# Side-chain choices in a nanobody against an ArsR family regulator

A tryptophan, with a phenylalanine beside it, marks one side of this site on an ArsR family transcriptional regulator from Actinomycetota. The rest of the site is mostly helical, mixing aliphatic side chains with several acidic ones.

Target sequence: MDVFQAVADPVRRSMVERLADRGEATAGELSELAEQRFGIRQPTASKHLKVLREAGLVTSTVDAQRRVYRLEPGPLDDLAGWAARQTRFWNGRLDALERHLDSDGSTS

Starting nanobody (VHH) sequence: QLQLVESGGGLVQAGGSMRLSCAASGSIRFYMFGWHRQAPGKQRELVAAIFGRHTNYDDSVKGRFTISRDNTKNTVYLQMNSLKVEDTAVYYCARFGTFFSAVIYWGQGTQVTVSS

Co-folded model of the target and the binder:
């Protein structure tokens, strides 16, 4: 439940995606991402990182006066286990998206 | 932009085995991947999915198919054993969205044909 709340926000989802793609990022890099994509100033970006850290999704270390963030694999593994057990995930989620995209693209 | 390239499909006799590969142009570690298939006249269906240590399978392929990955090669595999004519389909590699949402990236597909 806490992981779902933590990733409900689009800024936090973008931060997690950057970390998944790059392996790590500094607090400054994540703040820059938040500013460029969402207009979020540094203090608000720091609050988002605190939410992710308190949900256990990220950890940080200090390297030469920079705070470096990384994803924690455990909460994502747990979320994936939950998702894979949902019948709607296997049978309905993909179909629902395809129907949505088809109806948007094939209006008549 | 992530690219997914499937290989390994072709013609195989019933009872045989085949291994499909999906090479990703980026890291696969923190993303869910799936193999889907679409037989003629049927809807595309998810047959196997993998994230981290978790795997899951459609009932029709449990015990015969194994999904796996190699993070150092950024490659996802589908080992298909004890193939049946009903396994004939185009097989697609797919990467789901960051939080196990809908599929965002698809490969172009590889044909698997199982003859009796």
């Amino acid at each position: 439940m806490d992981v779902f709340q933590a990733v409900a926000d689009p800024v936090r989802r973008s931060m997690v995606e950057r970390l998944a793609d790059r392996g790590e990022a500094t607090a400054g890099e994540l703040s820059e991402l938040a500013e460029q994509r969402f207009g979020i100033r540094q203090p608000t970006a720091s609050k988002h990182l605190k939410v992710l850290r308190e949900a256990g999704l990220v950890t940080s270390t200090v390297d030469a006066q920079r705070r470096v963030y990384r994803l924690e694999p455990g909460p994502l593994d747990d979320l994936a286990g939950w998702a894979a057990r949902q019948t709607r995930f296997w049978n309905g989620r993909l179909d629902a998206l395809e129907r949505h995209l088809d109806s948007d693209g094939s209006t008549s | 932009q992530l690219q997914l390239v499937e290989s390994g499909g072709g013609l195989v006799q019933a009872g045989g085995s085949m291994r499909l590969s999906c090479a990703a142009s980026g890291s696969i570690r923190f993303y869910m991947f799936g193999w889907h298939r679409q037989a003629p006249g049927k809807q595309r269906e998810l047959v196997a999915a993998i994230f981290g240590r978790h795997t899951n399978y459609d009932d029709s392929v449990k015990g015969r198919f194994t999904i796996s990955r190699d993070n150092t090669k950024n490659t996802v595999y589908l080992q298909m054993n004890s193939l049946k004519v009903e396994d004939t389909a185009v097989y697609y590699c797919a990467r789901f969205g960051t939080f196990f949402s809908a599929v965002i990236y698809w490969g172009q597909g590889t044909q698997v044909t199982v003859s009796s």

All structures here are computed, and every gain, loss or unchanged result is an estimate rather than a measurement. Residues are numbered sequentially along each chain, not by an antibody scheme.

In the starting design, CDR1 lies against target Ala20, Asp21, Leu71 and Pro73, while CDR2 follows the target helix from Leu76 to Ala84. CDR3 touches that helix and target residues between Val7 and Glu17. Target Phe89 and Trp90 meet binder Leu46 in the framework, along with several loop residues. Each candidate is made from, and compared with, the parent sequence, meaning the best design up to that point.

## 1. F30W/F51P/V103I

F30W/F51P/V103I is expected to reduce affinity sharply, and the parent sequence stays. In the parent, binder Phe30 rests on target Ala20, Leu71 and Pro73, binder Phe51 covers target Leu76, Asp77 and Ala80, and binder Val103 makes no consistent contact. The candidate cannot be placed reliably. Tryptophan may crowd the first patch and proline may uncover the second, but their effects cannot be separated.

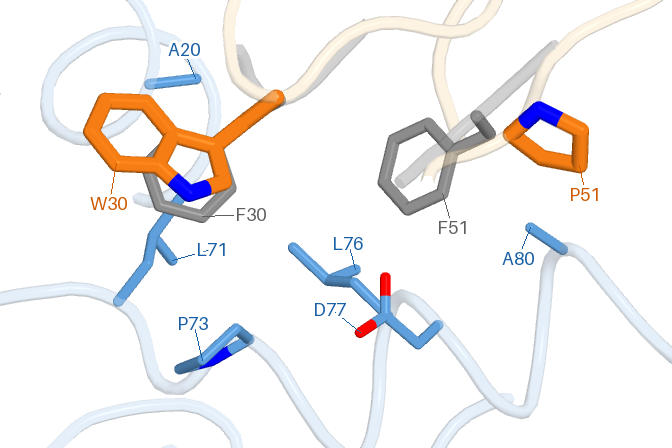
F30W and F51P are laid onto the parent's pose near target Ala20, Pro73 and Leu76, with old side chains gray, new ones orange and target residues blue. Each close-up shows one of several predicted models, with close polar atoms joined by dashes; the text follows the consensus of the predictions, so the two can differ.

## 2. S27D/F99Y

With S27D/F99Y, predicted affinity falls steeply, so neither replacement is kept. Binder Ser27 only grazes target Ala20, whereas binder Phe99 nestles against target Val7, Arg13 and Val16. No dependable pose emerges for the candidate. Burying a tyrosine hydroxyl between valines could be costly, though so could bringing aspartate toward an acidic surface.

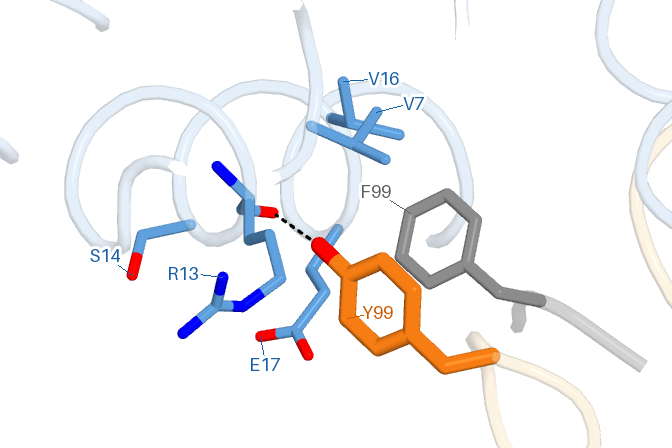
F99Y is shown with target Val7, Arg13, Val16 and Glu17.

## 3. G52L

G52L is predicted to boost binding and enters the parent sequence. Glycine at this CDR2 position hardly reaches target Asp77, while leucine lies against both Leu76 and Asp77. Binder Phe51 gives up its contact with target Asp77, and binder Phe100 gains one with target Phe89. The likely benefit is nonpolar coverage of helix surface that glycine, lacking a side chain, leaves open.

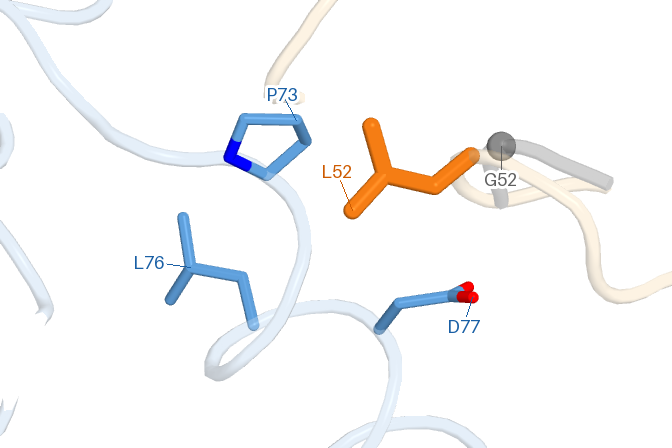
G52L is shown beside target Pro73, Leu76 and Asp77.

## 4. M32P

M32P leaves predicted affinity about level, and the parent sequence is retained. In this parent, binder Met32 of CDR1 has no persistent target contact. Proline reaches target Trp90, but binder Asn56 loses that same residue and binder Phe51 loses target Leu76. The gain and the losses may roughly cancel.

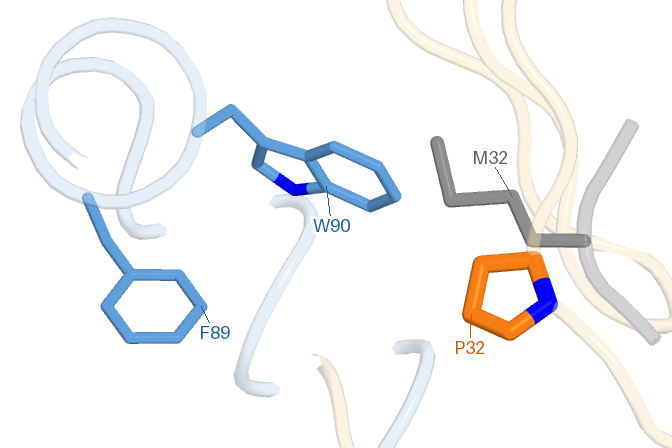
M32P appears with target Phe89 and Trp90.

## 5. M32G/Y57L

The modelled interaction gets weaker with M32G/Y57L, which is set aside. Neither binder position holds the target consistently before or after, although binder His54 stops resting against target Asp77. Direct contacts explain little here; a change in how CDR1 or CDR2 is supported is one possibility.

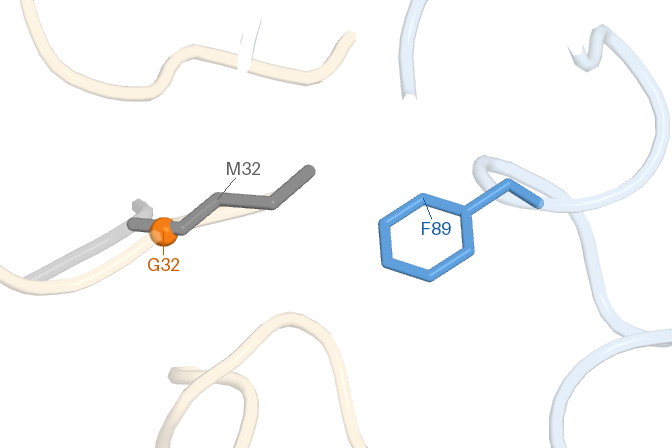
M32G is drawn near target Phe89.

## 6. H54M

H54M is expected to hurt binding badly, so histidine stays. Binder His54 in CDR2 hydrogen-bonds to both the backbone and side chain of target Asp77, and sits against Asp77, Ala80 and Gly81. The methionine candidate has no trustworthy pose. Since methionine's side chain cannot donate a hydrogen bond, this single replacement suggests that the position needs a polar partner for the aspartate.

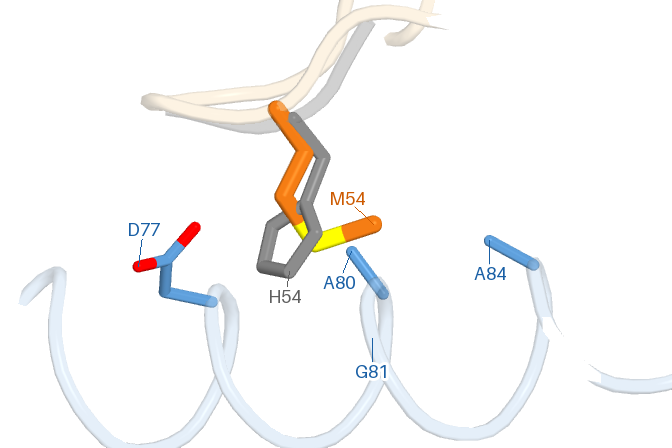
H54M is overlaid on the parent's pose beside target Asp77, Ala80, Gly81 and Ala84.

## 7. L52F/F100D/S101G

L52F/F100D/S101G is predicted to diminish binding greatly and is dropped. In the parent, binder Leu52 meets target Leu76 and Asp77, while binder Phe100 in CDR3 lies among target Leu79, Ala80, Ala83 and Phe89. Binder Ser101 has no regular partner. The candidate's placement is uncertain. A carboxylate in that nonpolar patch is a plausible cause, but the other replacements may contribute.

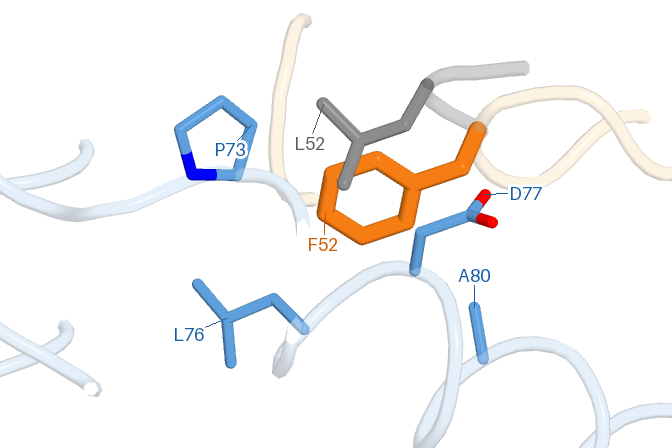
L52F is shown with target Pro73, Leu76, Asp77 and Ala80.

## 8. M32P/F100D/S101G

For M32P/F100D/S101G, predicted affinity falls far below that of the parent sequence, which stands. Of these binder positions, only Phe100 has lasting target contacts in the parent, and the candidate yields no reliable complex. Because M32P alone is about neutral, suspicion rests on CDR3, where aspartate removes an aromatic ring and glycine may loosen the loop.

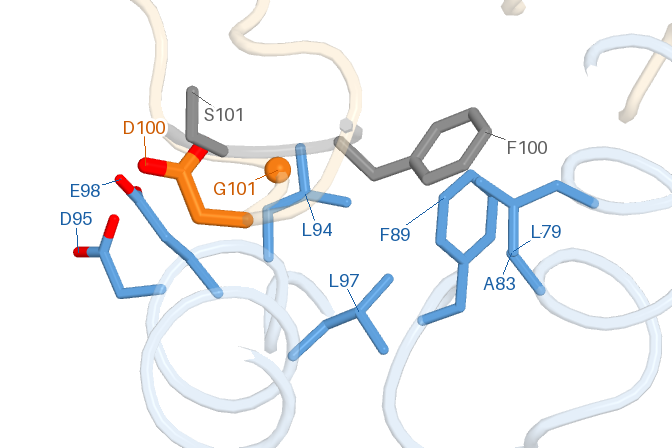
F100D and S101G are superimposed on the parent's pose among target Leu79, Ala83, Phe89 and Asp95.

## 9. F30L/Y57V

F30L/Y57V makes the modelled interaction much weaker and is not carried forward. Binder Phe30 spans target Ala20, Leu71, Pro73 and Leu76 in this parent, while binder Tyr57 has no stable contact. Without a credible pose, the cause remains open: leucine may be too small to bridge the patch, or the tyrosine may support CDR2.

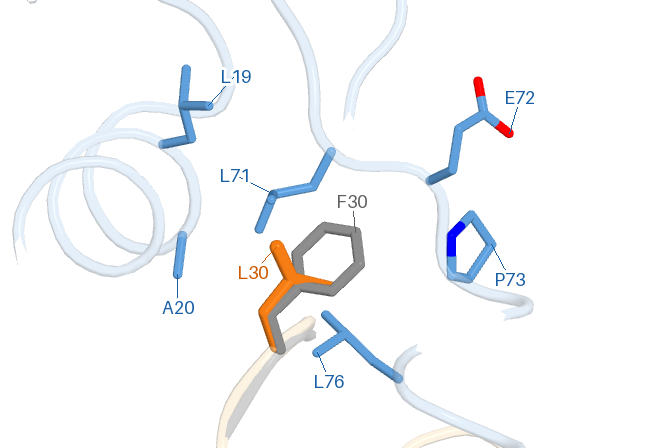
F30L is laid onto the parent's pose near target Ala20, Leu71, Pro73 and Leu76.

## 10. H54R

H54R is expected to make little difference to affinity, and the parent keeps histidine. Arginine trades histidine's hydrogen bonds to target Asp77 for a salt bridge and still touches target Ala80. The pose shifts, and neighbouring binder Arg53 loses its own salt bridge, backbone hydrogen bond and packing with that aspartate. One arginine appears to take over from the other without net benefit.

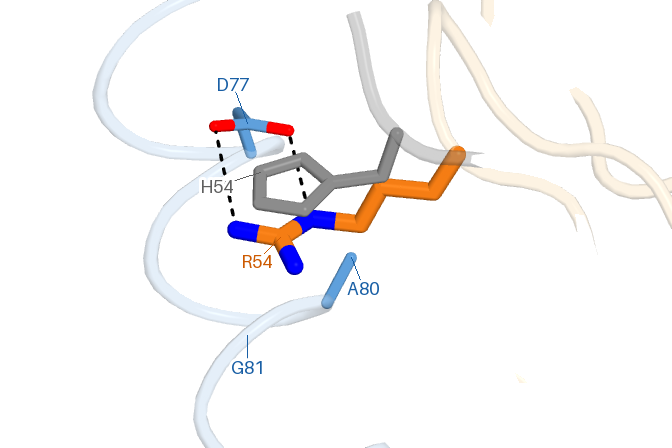
H54R appears beside target Asp77, Ala80 and Gly81.

## 11. T98K

T98K is expected to reduce affinity severely and is discarded. Binder Thr98 in CDR3 leans on target Glu17 and hydrogen-bonds to it. Lysine might seem a natural partner for glutamate, yet the candidate cannot be positioned with confidence. Its long, charged side chain may fit poorly where a compact, branched one sits.

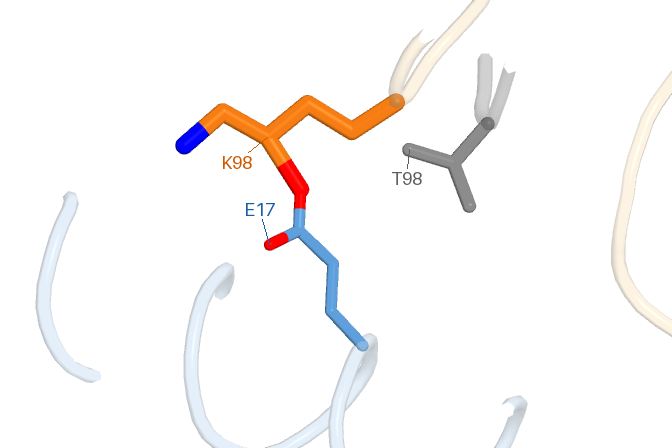
T98K is drawn with target Glu17.

## 12. F99V

Predicted affinity falls markedly with F99V, so phenylalanine remains. The ring of binder Phe99 engages target Val7, Arg13 and Val16, whereas valine only brushes target Val7 and Leu79. Binder Arg53 also loses its backbone hydrogen bond to target Asp77. Being hydrophobic seems insufficient here without the size to fill the space.

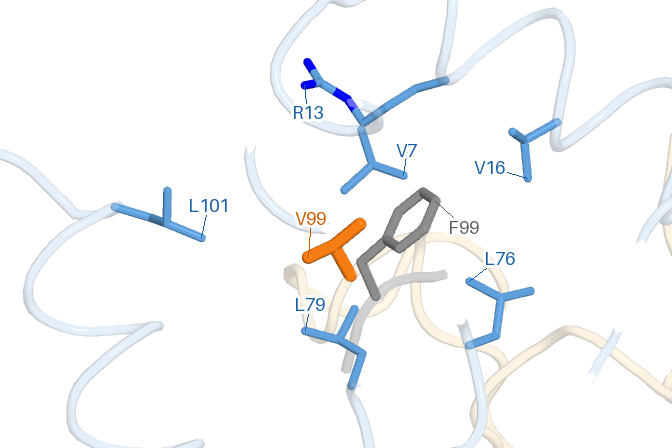
F99V is shown among target Val7, Arg13, Val16 and Leu79.

## 13. L52F/F100D

L52F/F100D is predicted to diminish binding heavily, leaving the parent sequence in place. The candidate has no convincing pose. It enlarges the binder side chain facing target Leu76 and Asp77, and puts charge where the parent meets target Leu79, Ala80, Ala83 and Phe89. With binder Ser101 intact, such a loss evidently does not require S101G.

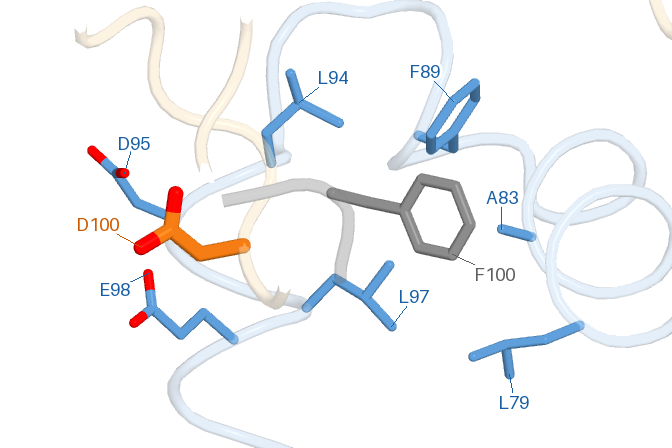
F100D is overlaid on the parent's pose with target Leu79, Ala83, Phe89 and Leu97.

## 14. A102S

With A102S, the modelled interaction is essentially unchanged, and alanine is retained. Neither residue at this CDR3 position keeps a consistent hold on the target. Binder Phe96 loses contact with target Leu94, and binder Phe100 with target Phe89, apparently at little cost.

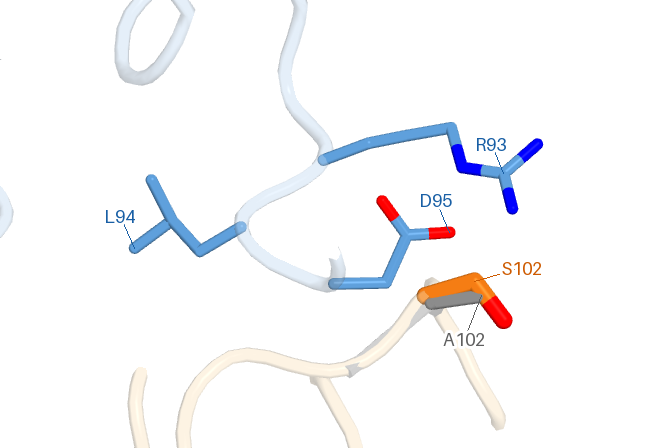
A102S appears near target Arg93, Leu94 and Asp95.

## 15. H54N/F100D

H54N/F100D is expected to hurt binding greatly and is not adopted. It alters both the binder histidine bonded to target Asp77 and the binder ring beside target Leu79 and Ala83, and no reliable pose results. Asparagine cannot be judged separately. Every candidate carrying F100D fares far worse, which points to the aspartate, although it is never tested alone.

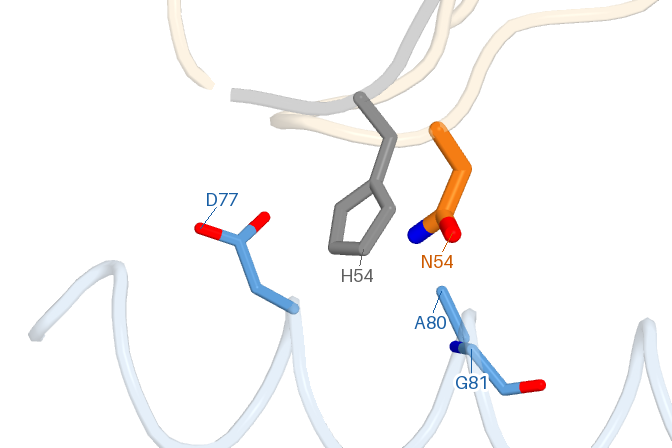
H54N is shown with target Asp77, Ala80 and Gly81.

## 16. M32V/F51L

The modelled interaction gets far weaker with M32V/F51L, and the parent sequence stands. Binder Val32 picks up target Trp90, but binder Leu51 keeps only target Ala80, where phenylalanine also reaches Leu76. Binder Ser101 gains a backbone hydrogen bond to target Arg93. Meanwhile, binder Arg53 and Thr98 lose hydrogen bonds to target Asp77 and Glu17 respectively, and binder Phe96 leaves target Leu94. Either replacement could be disturbing how the loops sit.

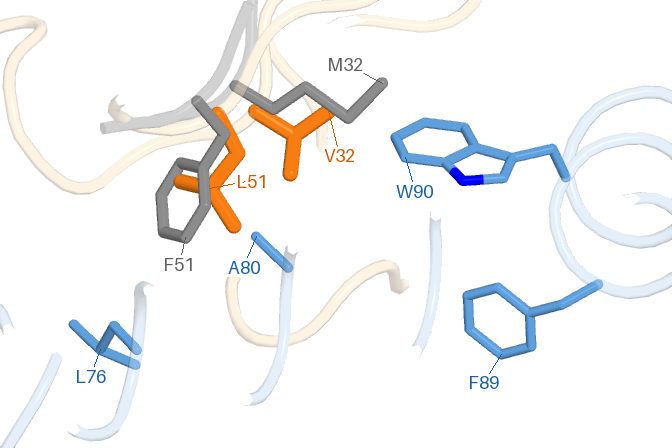
F51L and M32V are drawn with target Leu76, Ala80, Phe89 and Trp90.

## 17. M32P/A49W/S101H

Predicted affinity rises with M32P/A49W/S101H, and this candidate becomes the parent sequence. Binder Ala49 in CDR2 touches target Trp90, while tryptophan there instead reaches target Ala83, Ala84 and Thr87. Binder His101 newly skims target Glu17 and Leu94, and binder Pro32 has no steady partner.

Elsewhere, binder Tyr31 gains a hydrogen bond to the backbone of target Glu17, while binder Thr98 loses one to that glutamate and gains contact with target Leu76. Broader helix coverage or resettled loops could explain the improvement, but no single replacement can take the credit.

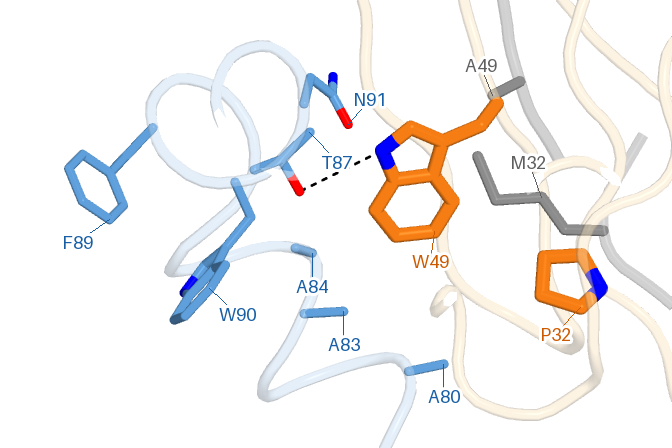
A49W and M32P are shown with target Ala83, Ala84, Thr87 and Trp90.

## 18. W49A/T98I

W49A/T98I is expected to enhance affinity, and both replacements pass into the parent sequence. Restored binder Ala49 gives up the tryptophan's contacts and returns to target Trp90, which also gains packing from binder Pro32 and a hydrogen bond to its backbone from framework His36. Binder Ile98 stays against target Glu17, without threonine's backbone hydrogen bond or its contact with target Leu76.

Target Leu79 passes from binder Phe100 to Phe51, and binder Tyr31 and His54 lose packing against target Asp21 and Asp77 respectively. The small alanine may make room for the target's tryptophan, though isoleucine's share of the gain is unresolved.

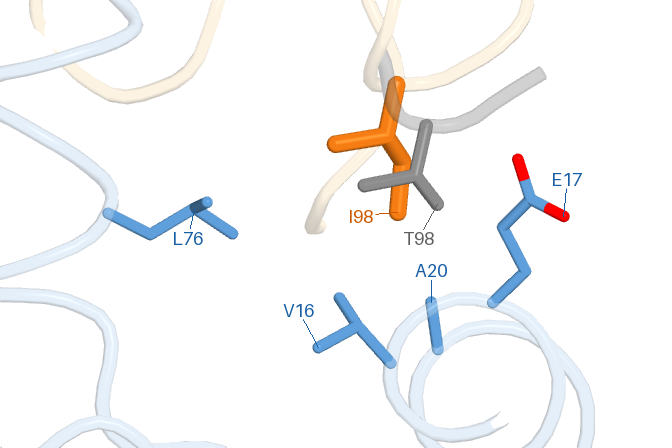
T98I appears with target Val16, Glu17, Ala20 and Leu76.

## 19. Y31N/H101T

Y31N/H101T is predicted to diminish binding sharply, so neither replacement is kept. Binder Tyr31 rests on target Ala20 and hydrogen-bonds to Asp21, whereas asparagine bonds only to the Ala20 backbone. Binder Thr101 lacks histidine's glancing contacts with target Asp95 and Glu98.

Binder Pro32 and His36 also disengage from target Trp90, and binder Phe51 from target Leu79, although binder His54 and Asn56 regain packing on target Asp77 and Trp90 respectively. Losing tyrosine's reach is a reasonable explanation, but the pair does not isolate it.

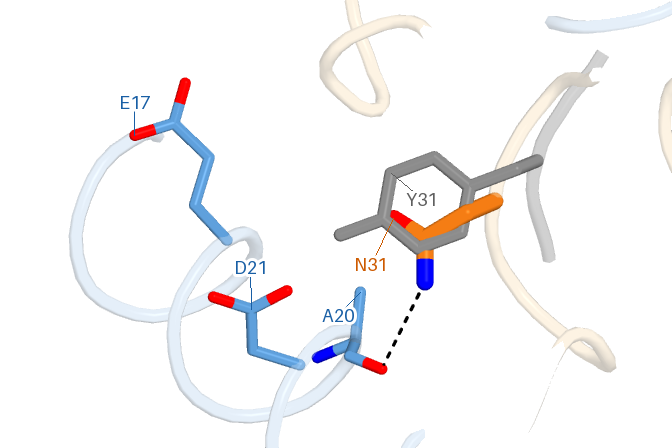
Y31N is shown beside target Glu17, Ala20 and Asp21.

## The resulting design

Candidate 18 is the best overall, with much higher predicted affinity than the start and a confidently modelled interface. It differs from the start by M32P/G52L/T98I/S101H.

Final sequence: QLQLVESGGGLVQAGGSMRLSCAASGSIRFYPFGWHRQAPGKQRELVAAIFLRHTNYDDSVKGRFTISRDNTKNTVYLQMNSLKVEDTAVYYCARFGIFFHAVIYWGQGTQVTVSS

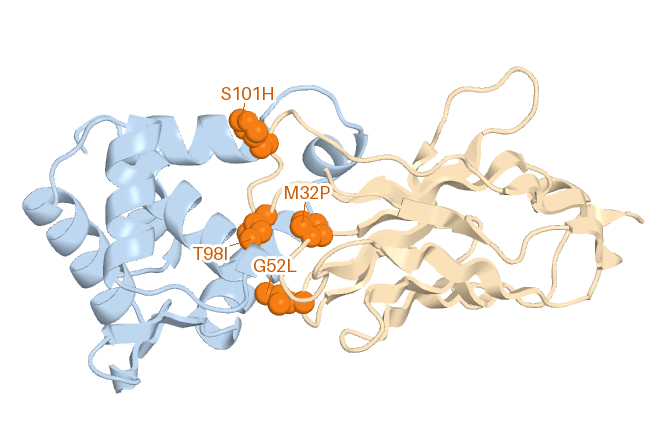
The whole final complex shows the target in pale blue and the binder in pale orange, with side chains that differ from the start as orange spheres.

## What this target wants from a binder

The predictions favor aromatic side chains on the target's nonpolar patches. The clearest case is binder Phe99, against target Val7, Arg13, Val16, Glu17, Leu79 and Leu101. Evidence from combined replacements also supports binder Phe30 on target Ala20, Leu71 and Pro73, binder Phe51 on target Leu79, Ala80 and Trp90, and binder Phe100 on target Ala83, Phe89, Trp90 and Leu97.

Around target Asp77, they favor leucine over glycine at binder position 52 and a hydrogen-bond donor, histidine or arginine, at 54, with binder Arg53 supplying the final design's salt bridge. Target Asp21 pairs with binder Tyr31, while target Glu17 accepts a compact, branched neighbour at binder position 98. Target Trp90 appears best served by small residues at binder positions 32 and 49, here proline and alanine, flanked by binder His36, Leu46 and Phe96.

In the binder, the predictions argue most directly against methionine at 54, lysine at 98 and valine at 99, and consistently against combinations containing aspartate at 100. Replacing the rings at 30, 31, 51 or 57 also looks risky, although each is tested only alongside other changes.